# Nanobody mutations against a Paenibacillus phosphopantetheine-binding protein

The target, a phosphopantetheine-binding protein from Paenibacillus: MGKNEILRVLEEIAEFEEEIVLEMDLKNDLEFDSLMYIDLAVKIKKITGREISAFELSNFNKVGDIVEFVGSLQK

The starting nanobody, numbered sequentially along its chain: EVQLVESGGGLVQAGESLRLSCAASGSVSDIRRMGWYRQPPGKQREGVAAIKSDGMLLYAESVKGRFAISKANAKNTVYLQMNSLRPEDTAVYYCKVRMPGSAYWGQGTQVTVSS

Predicted complex (target, then binder):
Amino acid sequence: MGKNEILRVLEEIAEFEEEIVLEMDLKNDLEFDSLMYIDLAVKIKKITGREISAFELSNFNKVGDIVEFVGSLQK
Amino acid sequence: EVQLVESGGGLVQAGESLRLSCAASGSVSDIRRMGWYRQPPGKQREGVAAIKSDGMLLYAESVKGRFAISKANAKNTVYLQMNSLRPEDTAVYYCKVRMPGSAYWGQGTQVTVSS
Repeated sequence: MGKNEILRVLEEIAEFEEEIVLEMDLKNDLEFDSLMYIDLAVKIKKITGREISAFELSNFNKVGDIVEFVGSLQK
Repeated sequence: EVQLVESGGGLVQAGESLRLSCAASGSVSDIRRMGWYRQPPGKQREGVAAIKSDGMLLYAESVKGRFAISKANAKNTVYLQMNSLRPEDTAVYYCKVRMPGSAYWGQGTQVTVSS
């Protein structure tokens, strides 16, 4: 549930026309900005029930790092 | 081609309010997100608020509770109500509209808040 759902969330937020892959950089490849990290934080809370700040999320570099992080919260 | 026109900026004193508007015209279809960004003097542009096509609202923490974003779908217009303004809100405010495969920026409107 979590891995495919978080990838779909990232595709929705980035509005990226192609499939997002784990090696993509959030800032450089997907052009994440402060509002996009806020959006992501809201959606991660909905998926996992866990709070994380947009600031903390901005410290991740790659899509795969986010996927791995969200997976660890759902254990 | 899409054109964005911002209006409503100006000079106000701390504690006062302003309302920004941004009208999108031209080949506008399937707007996915409309929002406001700002560039304070000498700093990088930062996100302020956005409204998504599903009605979801996003706010930067620094403006939450003071600013309210809204839209008029029939006019392709987004508004930013800015209350309890502070000197640190001083910036050029830019409208941004995202559609499938594209994004457009307005030319910016100056907001200056004096103490």

All structures and effects on binding described here were computed, and none was measured.

## The CDR loops around target E15 and D39

The first design combined L58W in CDR2 with G101N in CDR3. Binder L58 had packed against target D39, while G101 only grazed target E17. The pair ranked worse than the starting sequence and was dropped. No reliable binding pose emerged. Tryptophan may have been too bulky, but either mutation could have been responsible.

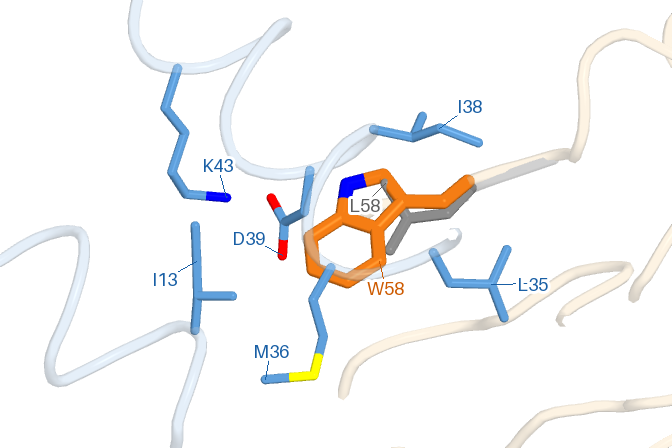
L58W, laid onto the earlier design's pose, near target L35, I38 and D39, with the old side chain gray, the new one orange and target residues blue. Here and below, any dashes link polar atoms that lie close in one sampled model; a bond that most other predictions lack is treated as absent in the text.

R32A shortened a CDR1 arginine that had rested against target E15. This design ranked better and became the parent sequence. Alanine still packed against E15, so that contact needed neither length nor charge. The contacts did not explain the gain, though a small residue may have let the loop settle more easily.

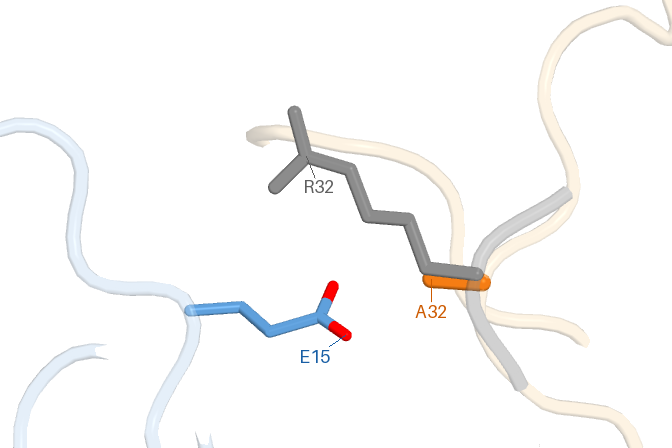
R32A beside target E15.

Next, R98G removed a CDR3 side chain that, in the new parent sequence, lay lightly against target A14 and E15. It ranked worse, and its placement on the target was uncertain. Glycine gave up a positive charge near an acidic loop and probably made CDR3 more flexible.

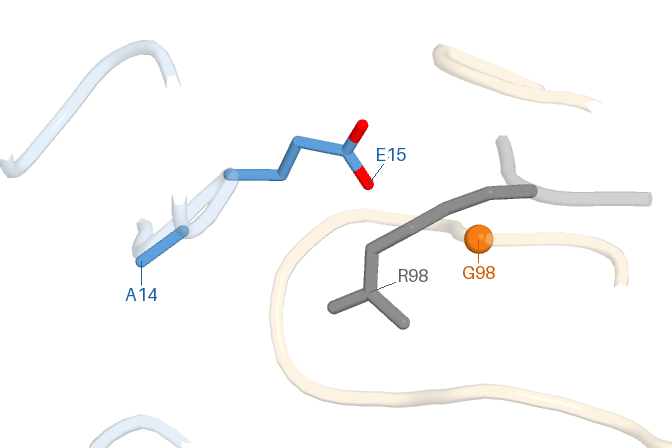
R98G near target A14 and E15.

R33G and G101E were tried together. Binder R33 had brushed target I13 and M36, and G101 had brushed target E15 and E17. The design ranked far worse, with no dependable pose. Both mutations made the binder more negative near target glutamates, so repulsion was plausible, although their effects could not be separated.

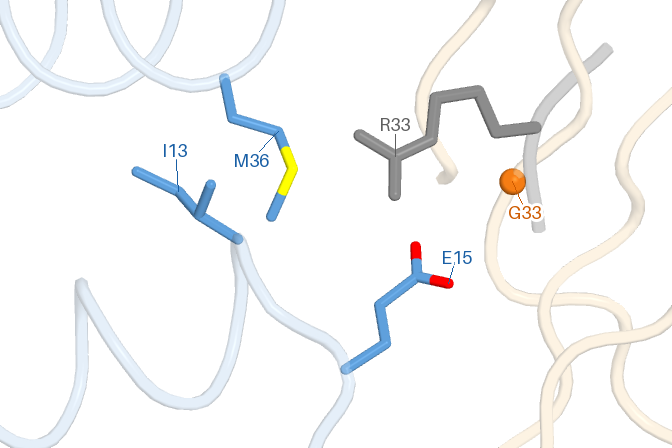
R33G near target I13, E15 and M36.

R98Y put an aromatic ring in place of the arginine at the edge of target A14 and E15. The result ranked worse than the parent sequence, and the complex could not be modelled with confidence. Tyrosine offered bulk and a hydrogen-bonding group, which apparently did not substitute for a flexible, positive side chain.

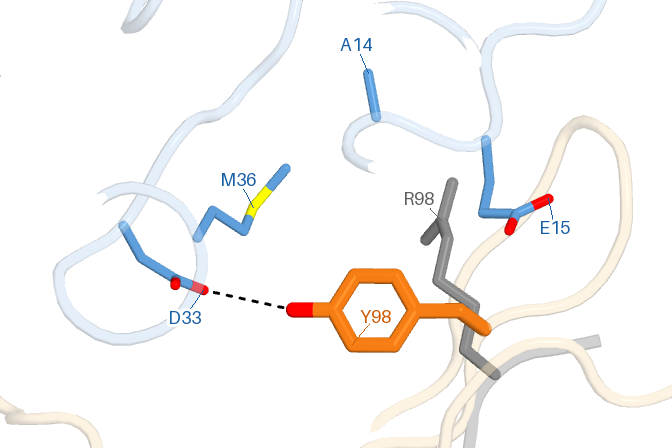
R98Y near target A14, E15, D33 and M36.

Another design paired M56L with R98F, replacing the CDR2 methionine that packed on target V42 and the arginine that skimmed target A14 and E15. It ranked worse. L56 made only glancing contact with target D39 and K43, as did F98 with target D33. Binder R33 gained a hydrogen bond to the target I13 backbone and a salt bridge with D39, but these seemed not to offset the lost packing and charge.

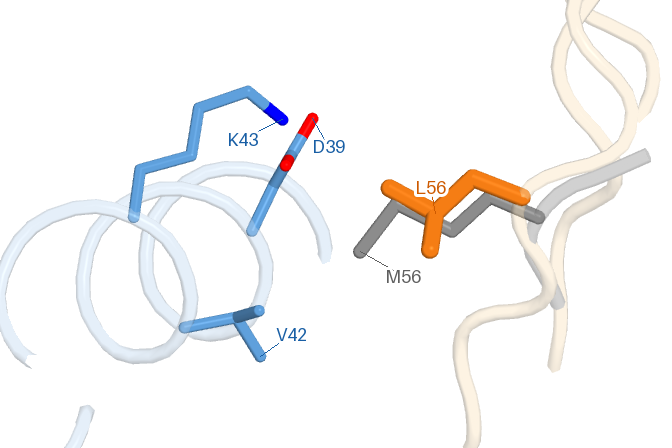
M56L near target D39, V42 and K43.

M56I came with A103R. Binder M56 had lain against target V42, whereas A103 in CDR3 had no stable contact. Together they ranked far worse and gave no trustworthy pose. Branched isoleucine may have fitted less well than flexible methionine, but the new arginine could also have been the cause.

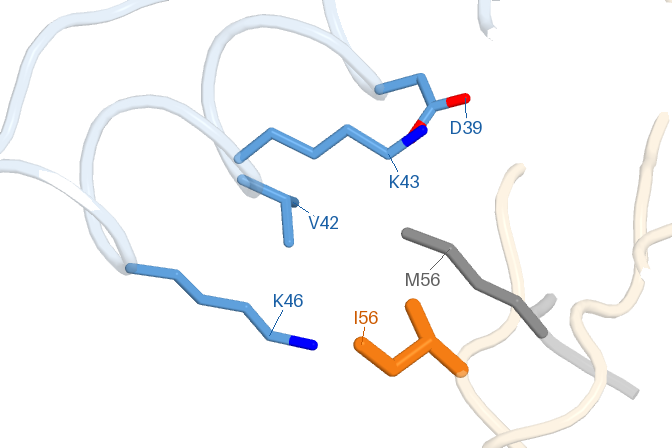
M56I near target D39, V42, K43 and K46.

L58Q and G101V changed the leucine against target D39 and the glycine just touching target E15 and E17. This combination ranked far worse, and its binding position was unresolved. Glutamine made a hydrophobic position polar, while valine restricted the loop backbone. Either might have disturbed the fit.

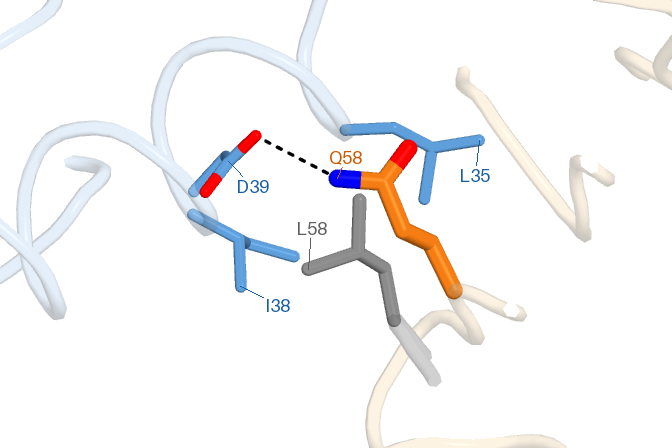
L58Q near target L35, I38 and D39.

With R98W, the largest aromatic side chain replaced the arginine bordering target A14 and E15. The design ranked worse and lacked a convincing pose. Glycine, tyrosine and tryptophan had now each lost ground as single mutations, suggesting that arginine's charge mattered more than its size.

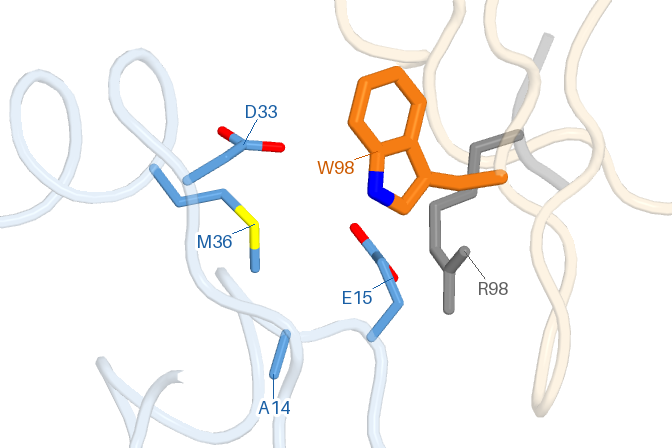
R98W near target A14, E15, D33 and M36.

M56F was combined with M99R, changing the methionine on target V42 and a CDR3 methionine with no lasting contact. The pair ranked worse. F56 merely grazed target D39 and V42, and R99 found no steady partner. Binder R33 again gained bonds to the target I13 backbone and D39. Looser packing on V42 may have cost more than these supplied, though M99R was not tested alone.

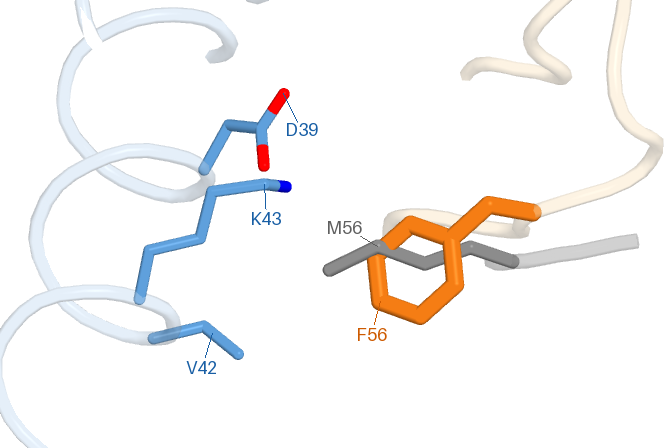
M56F near target D39, V42 and K43.

K52R kept the positive charge of a CDR2 lysine that formed a salt bridge with target D39 and sat close to the like-charged target K43. It ranked far worse, leaving no reliable pose. Charge alone was evidently insufficient: arginine's broader tip may not have suited the space between D39 and K43.

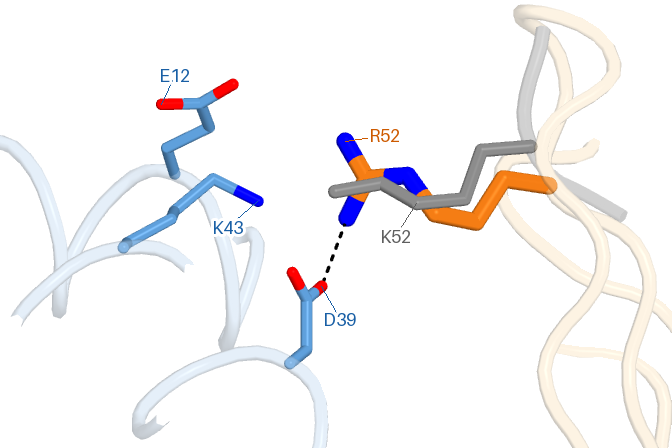
K52R near target E12, D39 and K43.

A103D introduced an acid where the binder's alanine had made no consistent contact. The design ranked worse, and the complex was poorly defined. There was no lost contact to explain this, but the acidic target surface may have repelled the added charge from a distance.

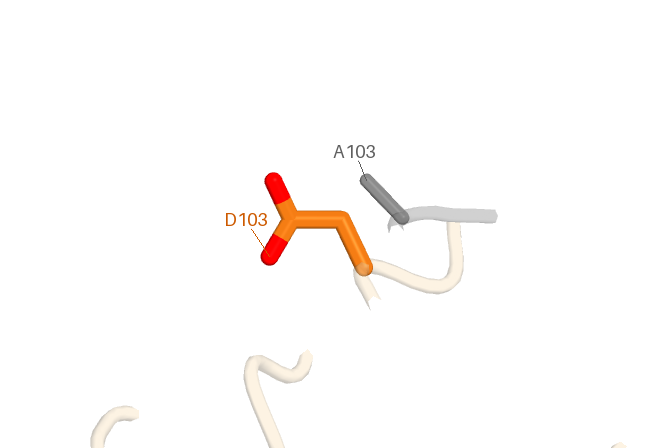
A103D, with no target residue close enough to be drawn.

L58A trimmed the leucine that packed against target D39. This single mutation ranked far worse, with no credible pose. Leucine's hydrocarbon bulk probably filled space against the target helix that a methyl group left empty.

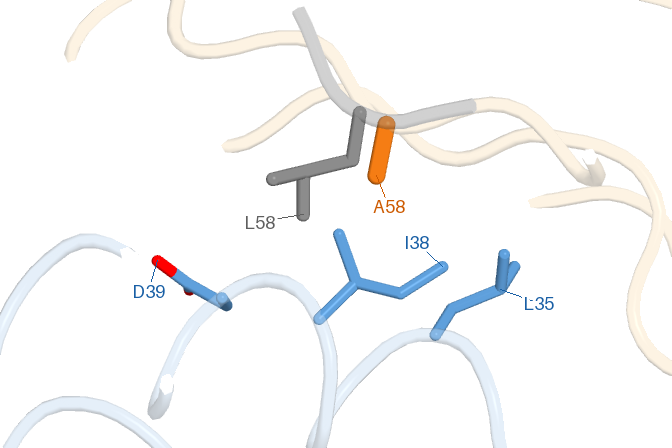
L58A near target L35, I38 and D39.

## The rim of the interface along the acidic loops

S53R placed an arginine in CDR2, where serine had had no regular contact with the target. It ranked better and was carried forward with R32A as the parent sequence. R53 formed a salt bridge with target E15, and binder R33 gained a hydrogen bond to the target I13 backbone. The long side chain probably helped by reaching an acid without displacing an existing contact.

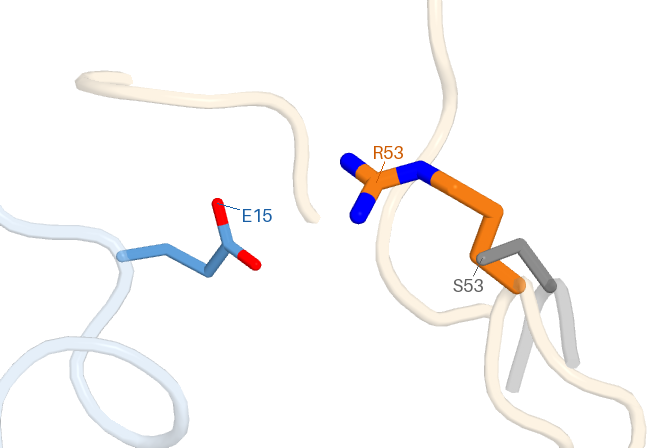
S53R beside target E15.

Y59F and G101Y followed. Binder Y59 had lightly touched target L35 and I38, and G101 now made a backbone-to-backbone hydrogen bond with target E15. The design ranked worse than the parent sequence. F59 only brushed I38, while Y101 packed on target F16 and E17 in place of the backbone bond. Binder R98 also lost its packing on E15. The ring may have shifted CDR3 away from E15, although Y59F could have contributed.

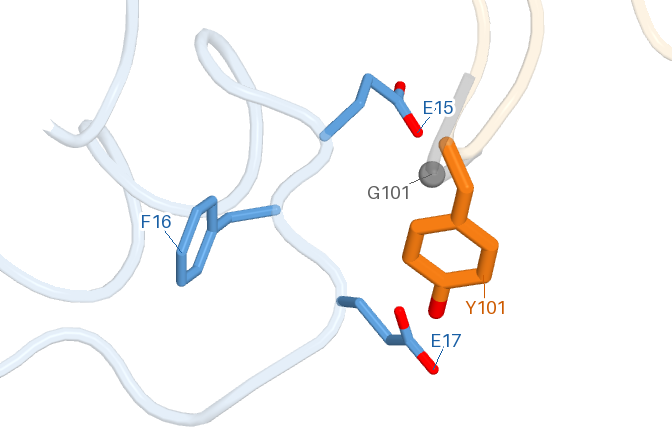
G101Y near target E15, F16 and E17.

M99Q and A103N put neutral amides at CDR3 positions that had both lacked steady contacts. The design ranked better, and both mutations joined the parent sequence. Q99 lightly touched target E15, and N103 hydrogen-bonded to target E31. Unlike the earlier aspartate, asparagine could donate a hydrogen bond to an acid without repelling it. That was a plausible source of the gain, but neither mutation was tested alone.

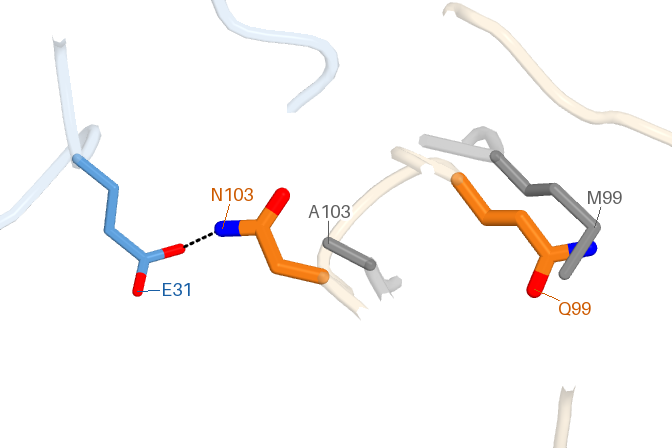
A103N and M99Q, with target E31.

R33E reversed the charge of the CDR1 arginine that hydrogen-bonded to the target I13 backbone. It ranked far worse and could not be placed confidently. Glutamate could not donate that bond and was probably repelled by target E15 and D39. The earlier design containing R33G fitted the same need for arginine.

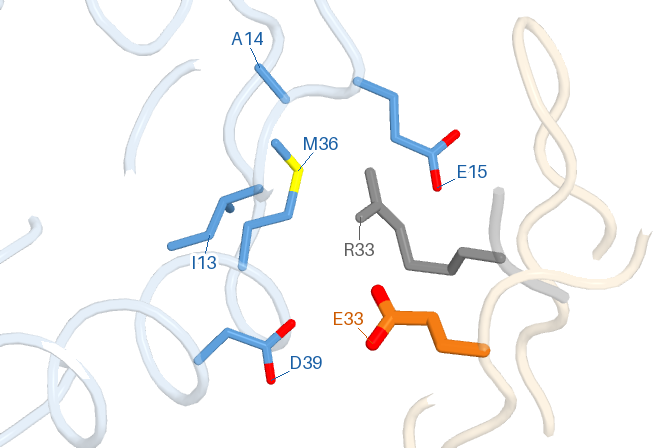
R33E near target I13, A14, E15, M36 and D39.

## CDR2 against the helix bearing target D39

L58V substituted a shorter hydrophobic side chain for the leucine on target D39. The design ranked far worse. V58 packed on target L35, I38 and D39, binder R33 gained a salt bridge with D39, and binder R98 hydrogen-bonded to the target L30 backbone. However, binder M56 lost its packing on target V42, and R98 lost its bond to the target E15 backbone. Valine seemed to shift the whole interface into a less favorable arrangement.

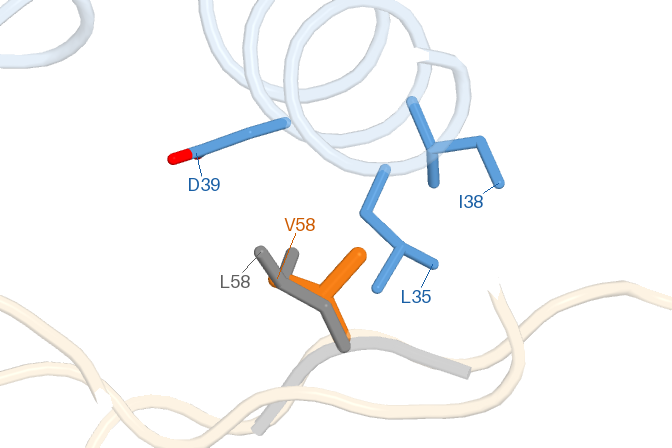
L58V near target L35, I38 and D39.

L58S made the same position small and polar, again replacing leucine's packing on target D39. It too ranked far worse. S58 hydrogen-bonded to D39, binder R98 bonded to the backbone of target L30 and E31, and binder P100 packed on target E17. Meanwhile, binder K52 lost its packing and salt bridge with D39, and binder R33 lost its bond to target I13. As with valine, the new contacts apparently came at the expense of more useful ones.

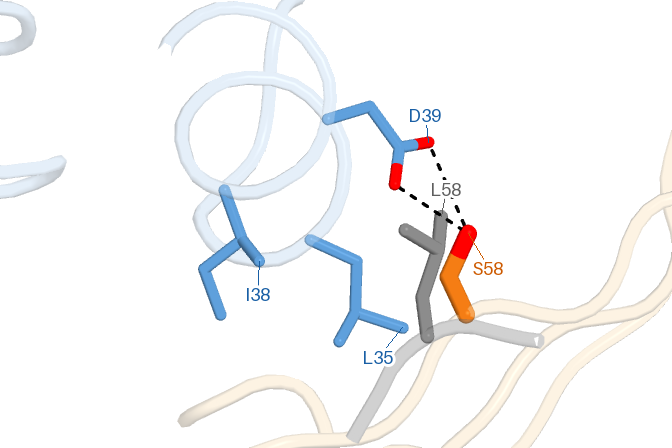
L58S near target L35, I38 and D39.

## The whole interface

The best design carried R32A, S53R, M99Q and A103N. It ranked far better than the starting nanobody, and its interface was predicted with moderate confidence.

Its sequence was: EVQLVESGGGLVQAGESLRLSCAASGSVSDIARMGWYRQPPGKQREGVAAIKRDGMLLYAESVKGRFAISKANAKNTVYLQMNSLRPEDTAVYYCKVRQPGSNYWGQGTQVTVSS

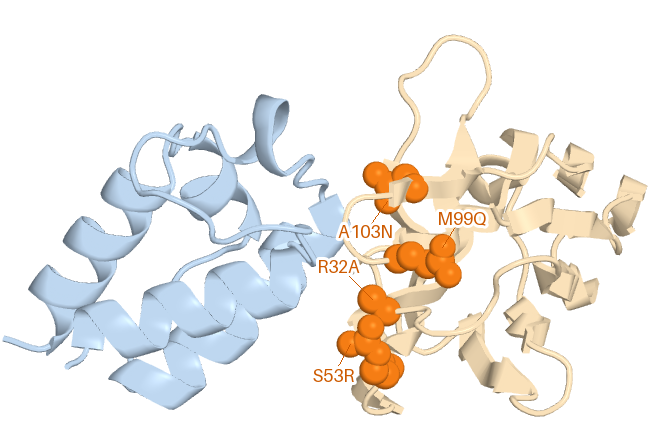
The whole final complex, with the target pale blue, the binder pale orange and side chains that differ from the start shown as orange spheres.

Against the target helix, the predictions favored binder L58 and K52 on D39, and M56 on V42. Leucine's length and shape seemed important, and lysine was preferred to arginine. The evidence for methionine was weaker, because it was only replaced alongside other mutations. In the framework, binder Y37 contacted target D33 and L35, and the G47 backbone bonded to target S34. K96 in CDR3 formed a salt bridge with D33. None of these was varied.

Around the acidic loops, the predictions favored positive side chains and hydrogen-bond donors: binder R33 at the target I13 backbone, R53 at E15, and R98 at the A14 and E15 backbone and the E31 side chain. They also favored a small A32 against E15 and, as a pair, Q99 and N103, with the asparagine reaching E31. Glycine at 101 bonded to E15 through its backbone and seemed worth keeping, although it was never changed alone.

The predictions disfavored acids at binder positions 33 and 103, glycine or aromatic rings at 98, and smaller residues at 58. New contacts were a poor guide to predicted binding when they displaced those around target E15, D39 and V42.